# Fitting a minibinder to a Cytophagales helix bundle

A methionine lies in the middle of a helical face on the target, a four helix bundle protein from Cytophagales. Its flexible, greasy side chain has small alanines and a few charged residues for neighbours, and a 68-residue minibinder is modelled across them. Every structure and binding effect here comes from computation, not experiment.

Target sequence: MWDDFEENEEEDESEFDPKAHRDQIYAHPLMKKANEIVSLTHALVGSLDEARKELYGGMMMEDAMIMSAKFAGAEGVNDYIHKMENATIMKVHARHLNSMTYQLAMEETHAEEHLNLLREAIEEFKILFVAWVKGFDSQDRYDDGWGLFV

Starting binder: MSSSDKFNEGEVAQAREILLFLAKGFGDIDLEELLEEFEELLAEAFDKDELIEKMIKAIIRQLLRNDK

A model of the two together, with the target as the first chain:
Amino acid sequence: MWDDFEENEEEDESEFDPKAHRDQIYAHPLMKKANEIVSLTHALVGSLDEARKELYGGMMMEDAMIMSAKFAGAEGVNDYIHKMENATIMKVHARHLNSMTYQLAMEETHAEEHLNLLREAIEEFKILFVAWVKGFDSQDRYDDGWGLFV
Amino acid sequence: MSSSDKFNEGEVAQAREILLFLAKGFGDIDLEELLEEFEELLAEAFDKDELIEKMIKAIIRQLLRNDK
């Protein structure tokens, strides 16, 4: 088979397959967990009174959505330093979102049962996140000059 | 694409996929409006990280607007 593509003109299975890689990103357990967190956060924010939606809603939704978006961003690059930057942003936002569940508990906005659903999802995300980060190839480094993860 | 100097075609395609993926979880999103805004965000963003942040904020603006 000369080009490996005579029967499949769009794909080269011996080379990078962009469609298969995209499918792997969105099927990844960490991405699925991030989307569960978005759904749980949306439910909590949607049940807040109007004043609390204005105060907390936007930042809680951003925290949740950045986790899936930055996962996709990290999977779209091979550079260890850029992957670690995306991962760091995910971690910071996951931690802040978790902290917001305790703020809401203190303000008695939701039953503890509902807040725990989100906390448990974040803990499960953390477990998957740690395994994901261990898979980064630290040899693929392109120093950006900012001194982090060098 | 109007901002091809900053982003190659693969980066634009990925960013669009991320936008649609994030938006699909919500039933009350105006996708036509988001895609129009996406073209403006491509022109404004310095890099892919800023583009993603702007995309998330665009979705959130719609979500909070629709909850009023």

That methionine is target M65, covered by binder residues L22 in helix 1 and I56, I59 and I60 in helix 3. Farther out, binder E17 and D49 form salt bridges with target R22 and K70, respectively.

Each variant is built from and compared with the parent, meaning the best design so far. Substitutions are carried forward only when a variant becomes the new parent. Residues belong to the binder unless marked as the target's.

## 1. What does Q14L/F21V/D49V do?

This variant is predicted to bind far worse. In the parent, Q14 hydrogen-bonds to the backbone of target A72, F21 rests against target Y26, M31 and N35, and D49 pairs with target K70. The substitutions remove two polar groups and a ring, but the variant cannot be placed reliably, so the cause stays open.

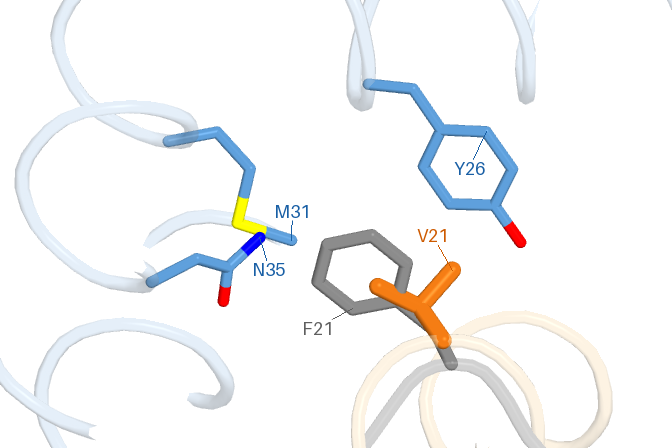
F21V beside target Y26, M31 and N35, with the old side chain gray, the new one orange and target residues blue. In every panel, a dashed line is a polar contact in that particular model; only those that persist from model to model count as bonds in the text.

## 2. How does F21A/L63F fare?

It is far inferior by the score. A21 still touches target Y26 but loses M31 and N35, while F63 in helix 3 spreads over target H42, V45 and M61. Alanine may leave a gap, or the new ring may fit poorly despite its contacts.

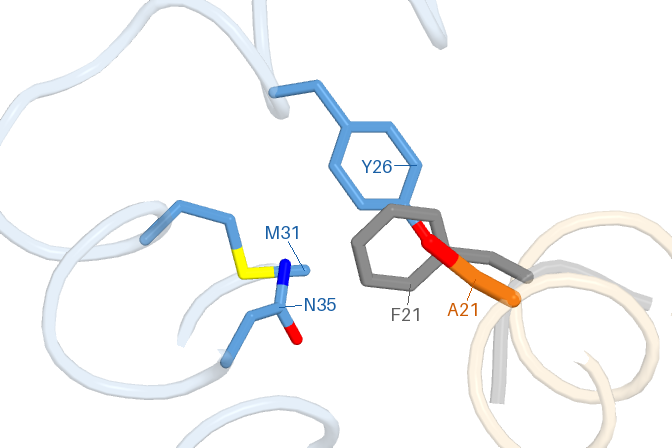
F21A with target Y26, M31 and N35.

## 3. What happens with I18T/I52R?

Predicted binding is far weaker, and no dependable arrangement emerges. The parent's I18 covers target A69 and A72, and I52 grazes target A69. Polar side chains plausibly suit this alanine patch poorly.

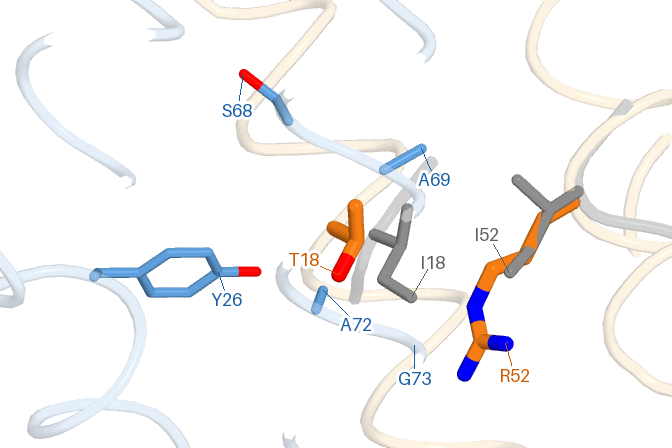
I18T/I52R near target A69 and A72.

## 4. Where does E17D/E53I/L64M lead?

The variant is predicted to bind better and becomes the parent. D17 keeps the salt bridge to target R22 and adds contact with target Y26. I53 removes a negative charge beside target E62 and packs against target I66, while M64 reaches target G57. Elsewhere, the I18 backbone gains a hydrogen bond to target Y26. Relief of charge repulsion is a likely contributor, though no substitution is tested alone.

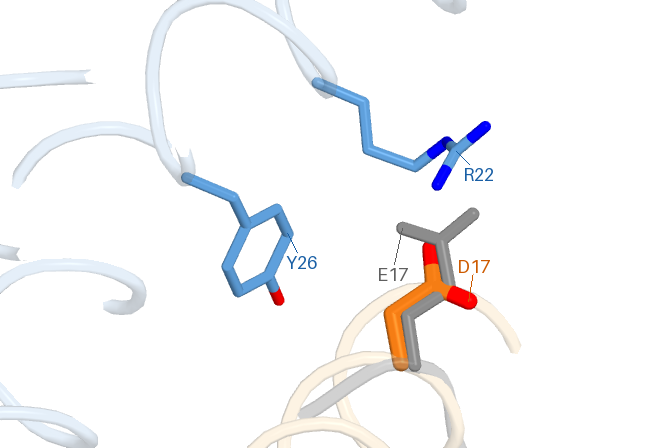
E17D with target R22 and Y26.

## 5. How does I18M/D49N/M64D compare?

It is predicted to bind more weakly. M18 trades packing against target A72 for Y26, N49 reduces the salt bridge with target K70 to a hydrogen bond, and D64 lets go of target G57. Any of these could contribute.

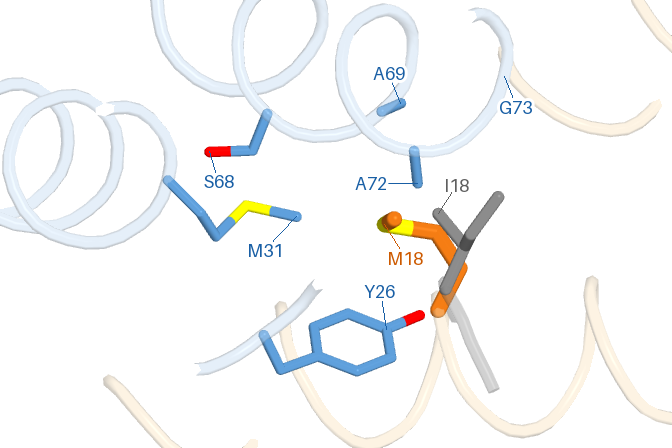
I18M among target Y26, A69 and A72.

## 6. What comes of I53S/I59V/I60H?

The result is far inferior by the score. S53 loses target I66, although V59 retains target M65. Where I60 spans target G58, M61, E62 and M65, histidine keeps only M61. Helix 3 probably gives up too much nonpolar packing.

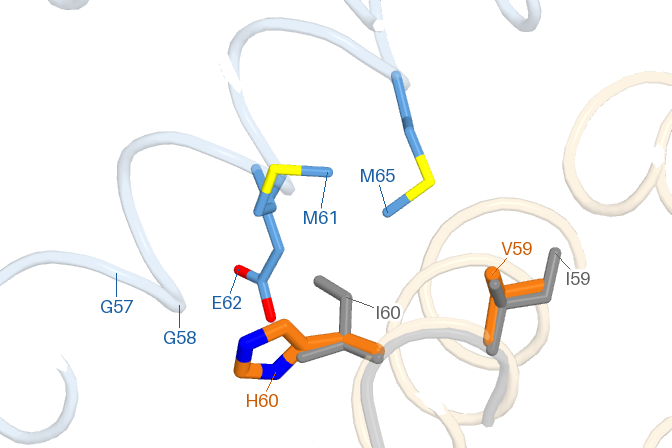
I59V/I60H facing target G58, M61, E62 and M65.

## 7. What about F21Y/I56L?

This pair is predicted to bind worse. Y21 holds target Y26 but loses M31 and N35, and L56 exchanges target E62 for A69. L22 also slips off target M65. An added hydroxyl or a relocated branch may be enough to disturb the fit.

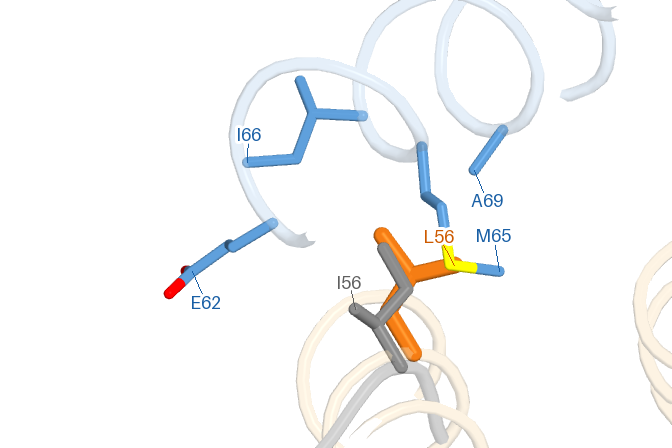
I56L with target E62, M65, I66 and A69.

## 8. What does I56T/I59F change?

The design is predicted to bind far more weakly. T56 loses target E62, and F59 stays on target M65. D49 gains contacts with target H82, but D17 and I18 lose theirs with target Y26. A polar group or a bulky ring at the centre may unsettle both helices.

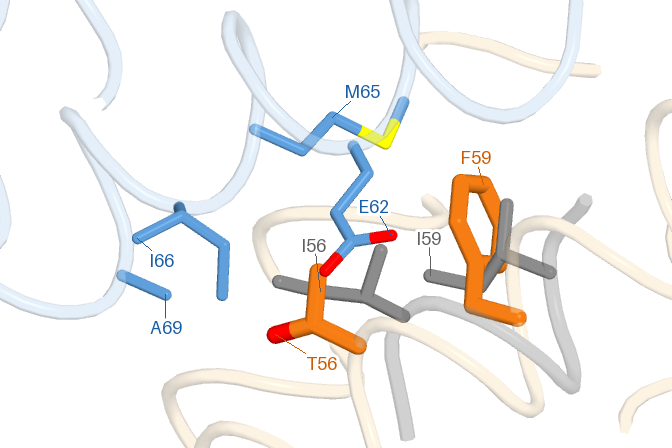
I56T/I59F around target E62, M65 and I66.

## 9. How does L22I/L63F turn out?

By the score, it is far inferior. I22 keeps target M65 and adds A69, and F63 again covers target H42, V45 and M61. These gains do not explain the result. L63F appears in variant 2 as well, making it suspect without proving it responsible.

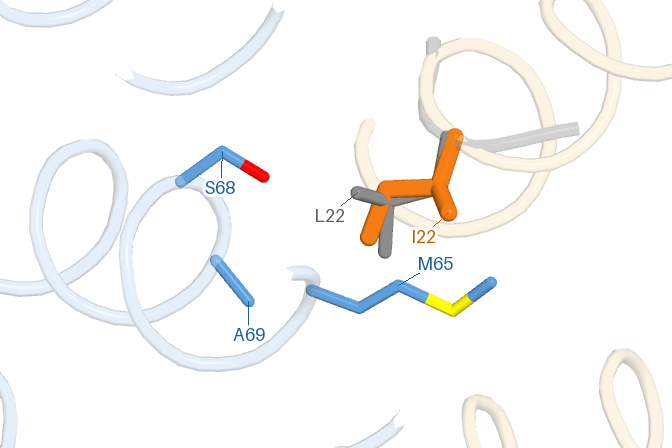
L22I beside target M65, S68 and A69.

## 10. What follows from D17L/L22V?

The prediction is weaker binding. L17 cannot form the salt bridge with target R22 and instead meets target M31 and S68, while the shorter V22 loses target M65. The binder shifts, and Q14 and I18 lose their hydrogen bonds. The original residues may help hold helix 1 in position.

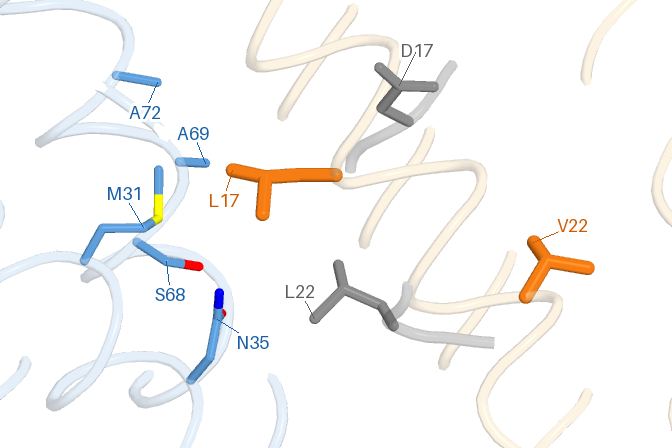
D17L/L22V near target M31, S68 and A69, with the old binder overlaid on the new pose.

## 11. What is the effect of K57R/L63V?

This variant is predicted to bind more tightly and takes over as parent. K57 only brushes target E62, whereas R57 forms a salt bridge with it, perhaps helped by arginine's broad charged tip. The compact V63 settles against target H42. Nearby, M64 gains target V45 and D67 hydrogen-bonds to target H42, suggesting that the pair seats the end of helix 3 more snugly.

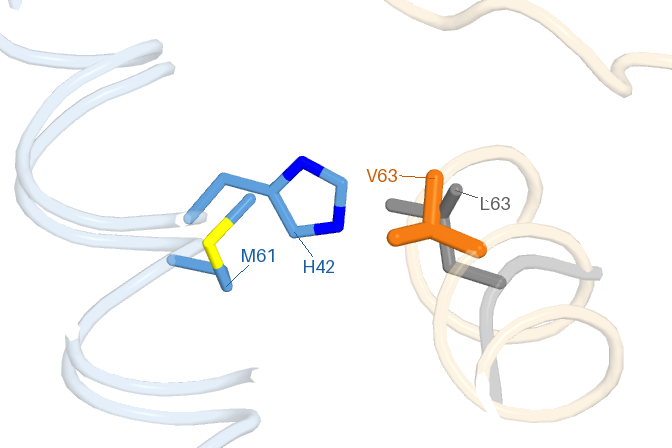
L63V with target H42 and M61.

## 12. How does D49Y/M64Q fare?

It is predicted to bind far worse, and its position on the target is uncertain. Tyrosine removes the charge that pairs with target K70, and glutamine puts an amide where M64 lies against target V45, K53 and G57. Both ends of helix 3 may lose their hold.

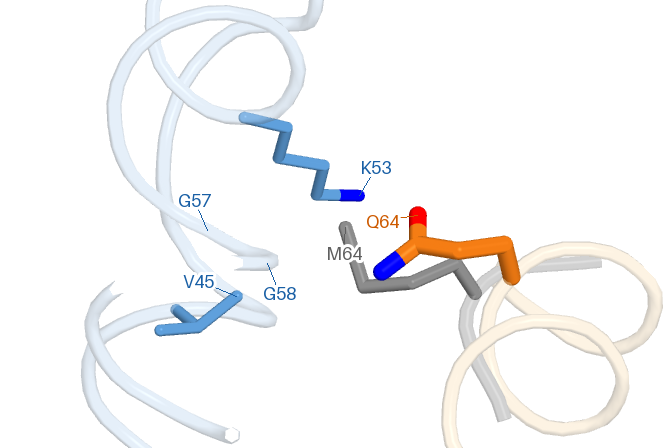
M64Q near target V45, K53 and G57, with the variant overlaid on the parent's pose.

## 13. What happens with F21N/F46K?

The variant is superior by the score and becomes the parent. N21 keeps target Y26, gives up M31, and hydrogen-bonds to target N35 and S68. Loop position 46 has no lasting target contact before or after. An amide matching two polar neighbours is the visible explanation, although F46K could contribute indirectly.

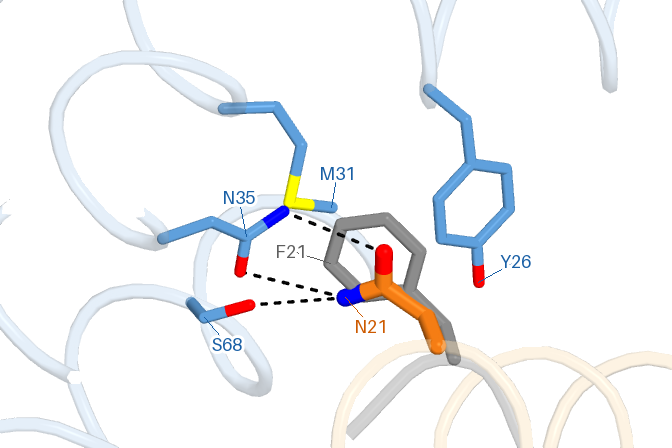
F21N among target Y26, M31, N35 and S68.

## 14. Where does Q14E/G25L lead?

Predicted binding is about the same, so the parent stays. In helix 1, E14 loses the hydrogen bond to the backbone of target A72, while L25 gains packing against target N35 and V38. The effects may cancel, or both may be small.

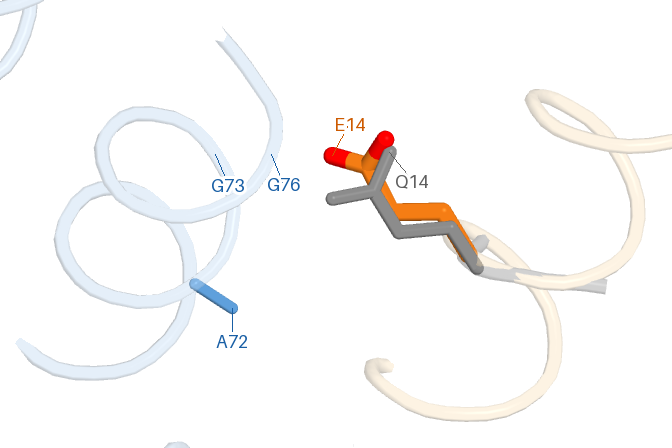
Q14E beside target A72, G73 and G76.

## 15. How does G25L/V63I compare?

It is roughly level by the score. L25 again meets target N35 and V38, and I63 keeps target H42. However, N21 loses its hydrogen bonds and M64 leaves target V45, possibly offsetting the new packing.

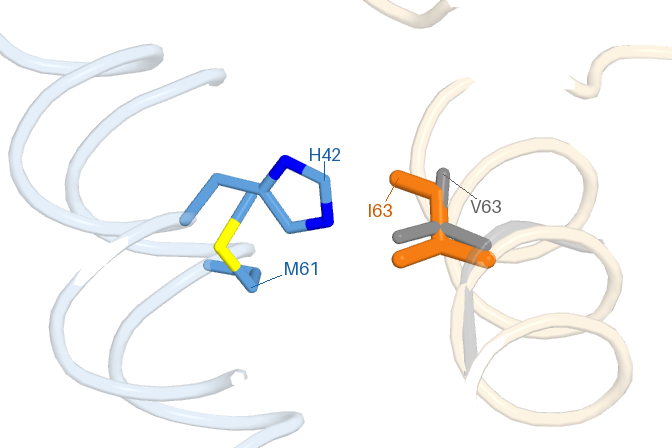
V63I with target H42 and M61.

## 16. What does I53A/M64L do?

The variant is predicted to bind about as well as the parent. A53 loses target I66, and L64 only skims the surface. Those contacts seem dispensable, which hints that any benefit of E53I lies mainly in removing the acid.

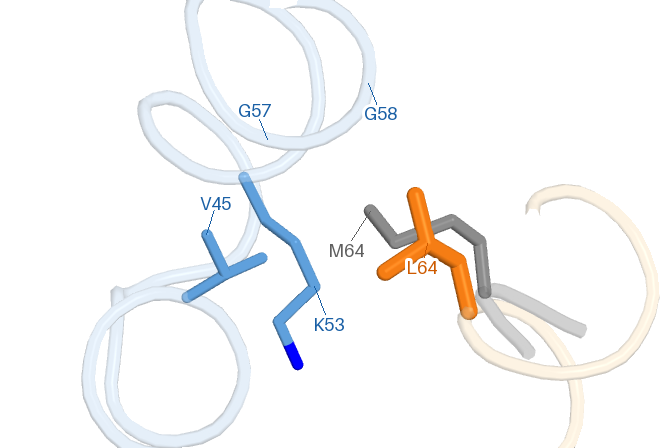
M64L near target V45, G57 and G58.

## 17. What about G10A/Q14E/G25L?

Predicted binding is essentially unchanged. A10 in helix 1, like the glycine before it, makes no stable target contact. The other substitutions repeat the trade in variant 14, so the added methyl group appears neutral.

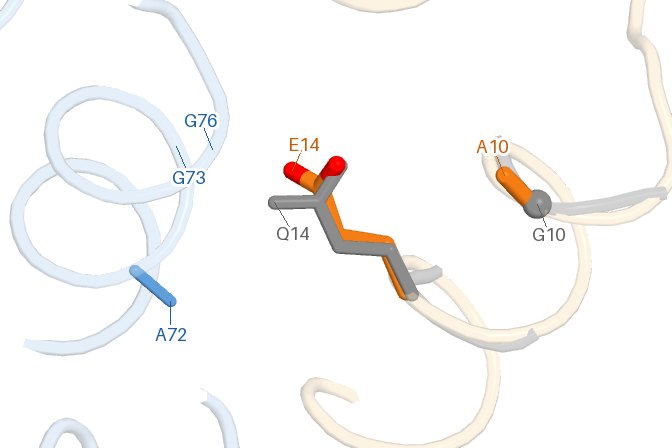
G10A/Q14E with target A72, G73 and G76.

## 18. What comes of I52A/R57E?

This pair is predicted to bind far more weakly. A52 loses only a glancing contact with target A69, while E57 loses the salt bridge to target E62. Reversing the charge near that acid is the likelier cause, though shrinking I52 could also matter.

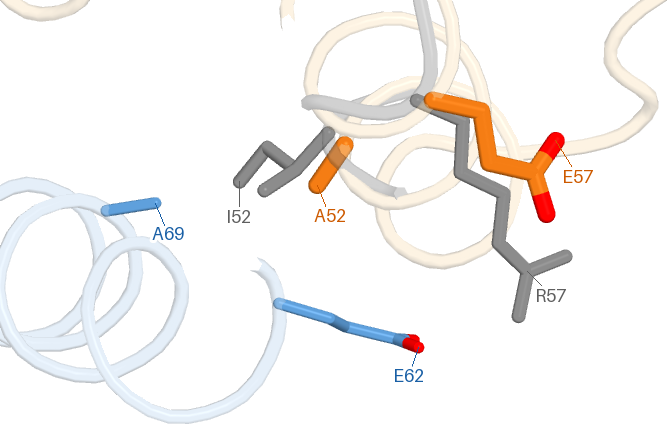
I52A/R57E with target E62 and A69.

## 19. How does Q14E/I18R/D67N turn out?

It is inferior by the score. E14 loses target A72, and R18 replaces packing on the alanine patch with a hydrogen bond to the backbone of target A69. N67 exchanges its bond to target H42 for a backbone hydrogen bond with target K53. As in variant 3, a polar residue at 18 may be a poor match.

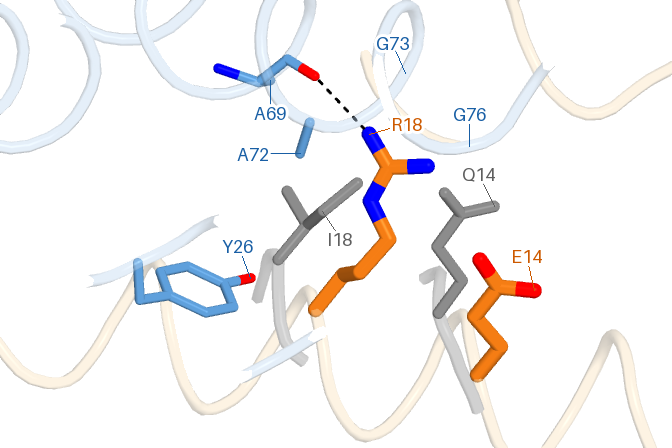
Q14E/I18R near target Y26, A69 and A72.

## What does this target want from a binder?

The best design is variant 13, which carries E17D/F21N/F46K/E53I/K57R/L63V/L64M and is predicted to bind far better than the start, with a confidently modelled interface.

Final binder: MSSSDKFNEGEVAQARDILLNLAKGFGDIDLEELLEEFEELLAEAKDKDELIIKMIRAIIRQVMRNDK

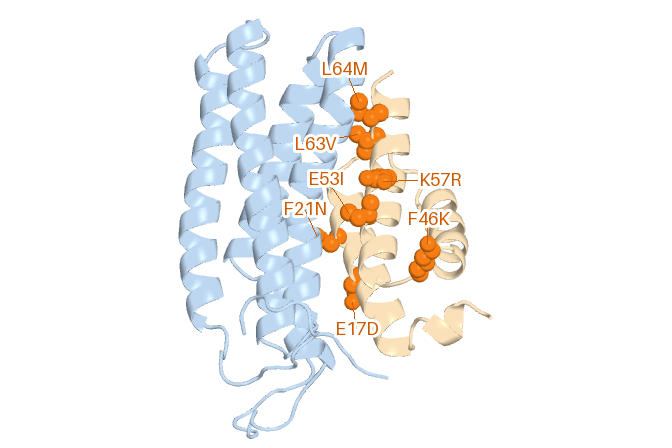
The final complex, with the target pale blue, the binder pale orange and side chains that differ from the start as orange spheres.

Because substitutions always come in groups, preferences at single positions are inferences. The predictions favor an aliphatic centre, with L22, I56, I59 and I60 around target M65 and I18 over target A69 and A72. The loop's F26 extends this packing to target V38, H42 and M61.

Around that centre, they favor matched charges: acids at 17 and 49 for target R22 and K70, arginine at 57 for target E62, and an uncharged residue at 53. Position 21 appears best served by asparagine, which bonds to target N35 and S68, and position 63 by valine or isoleucine against target H42. Positions 10, 14 and 25 tolerate the changes tried, and 64 accepts methionine or leucine.

The predictions argue against polar residues at 18, 56, 60 or 64, phenylalanine at 59 or 63, and acids near target E62. Extra contact alone does not reliably improve predicted binding, so the favored approach is to preserve the central packing and match the chemistry at its rim.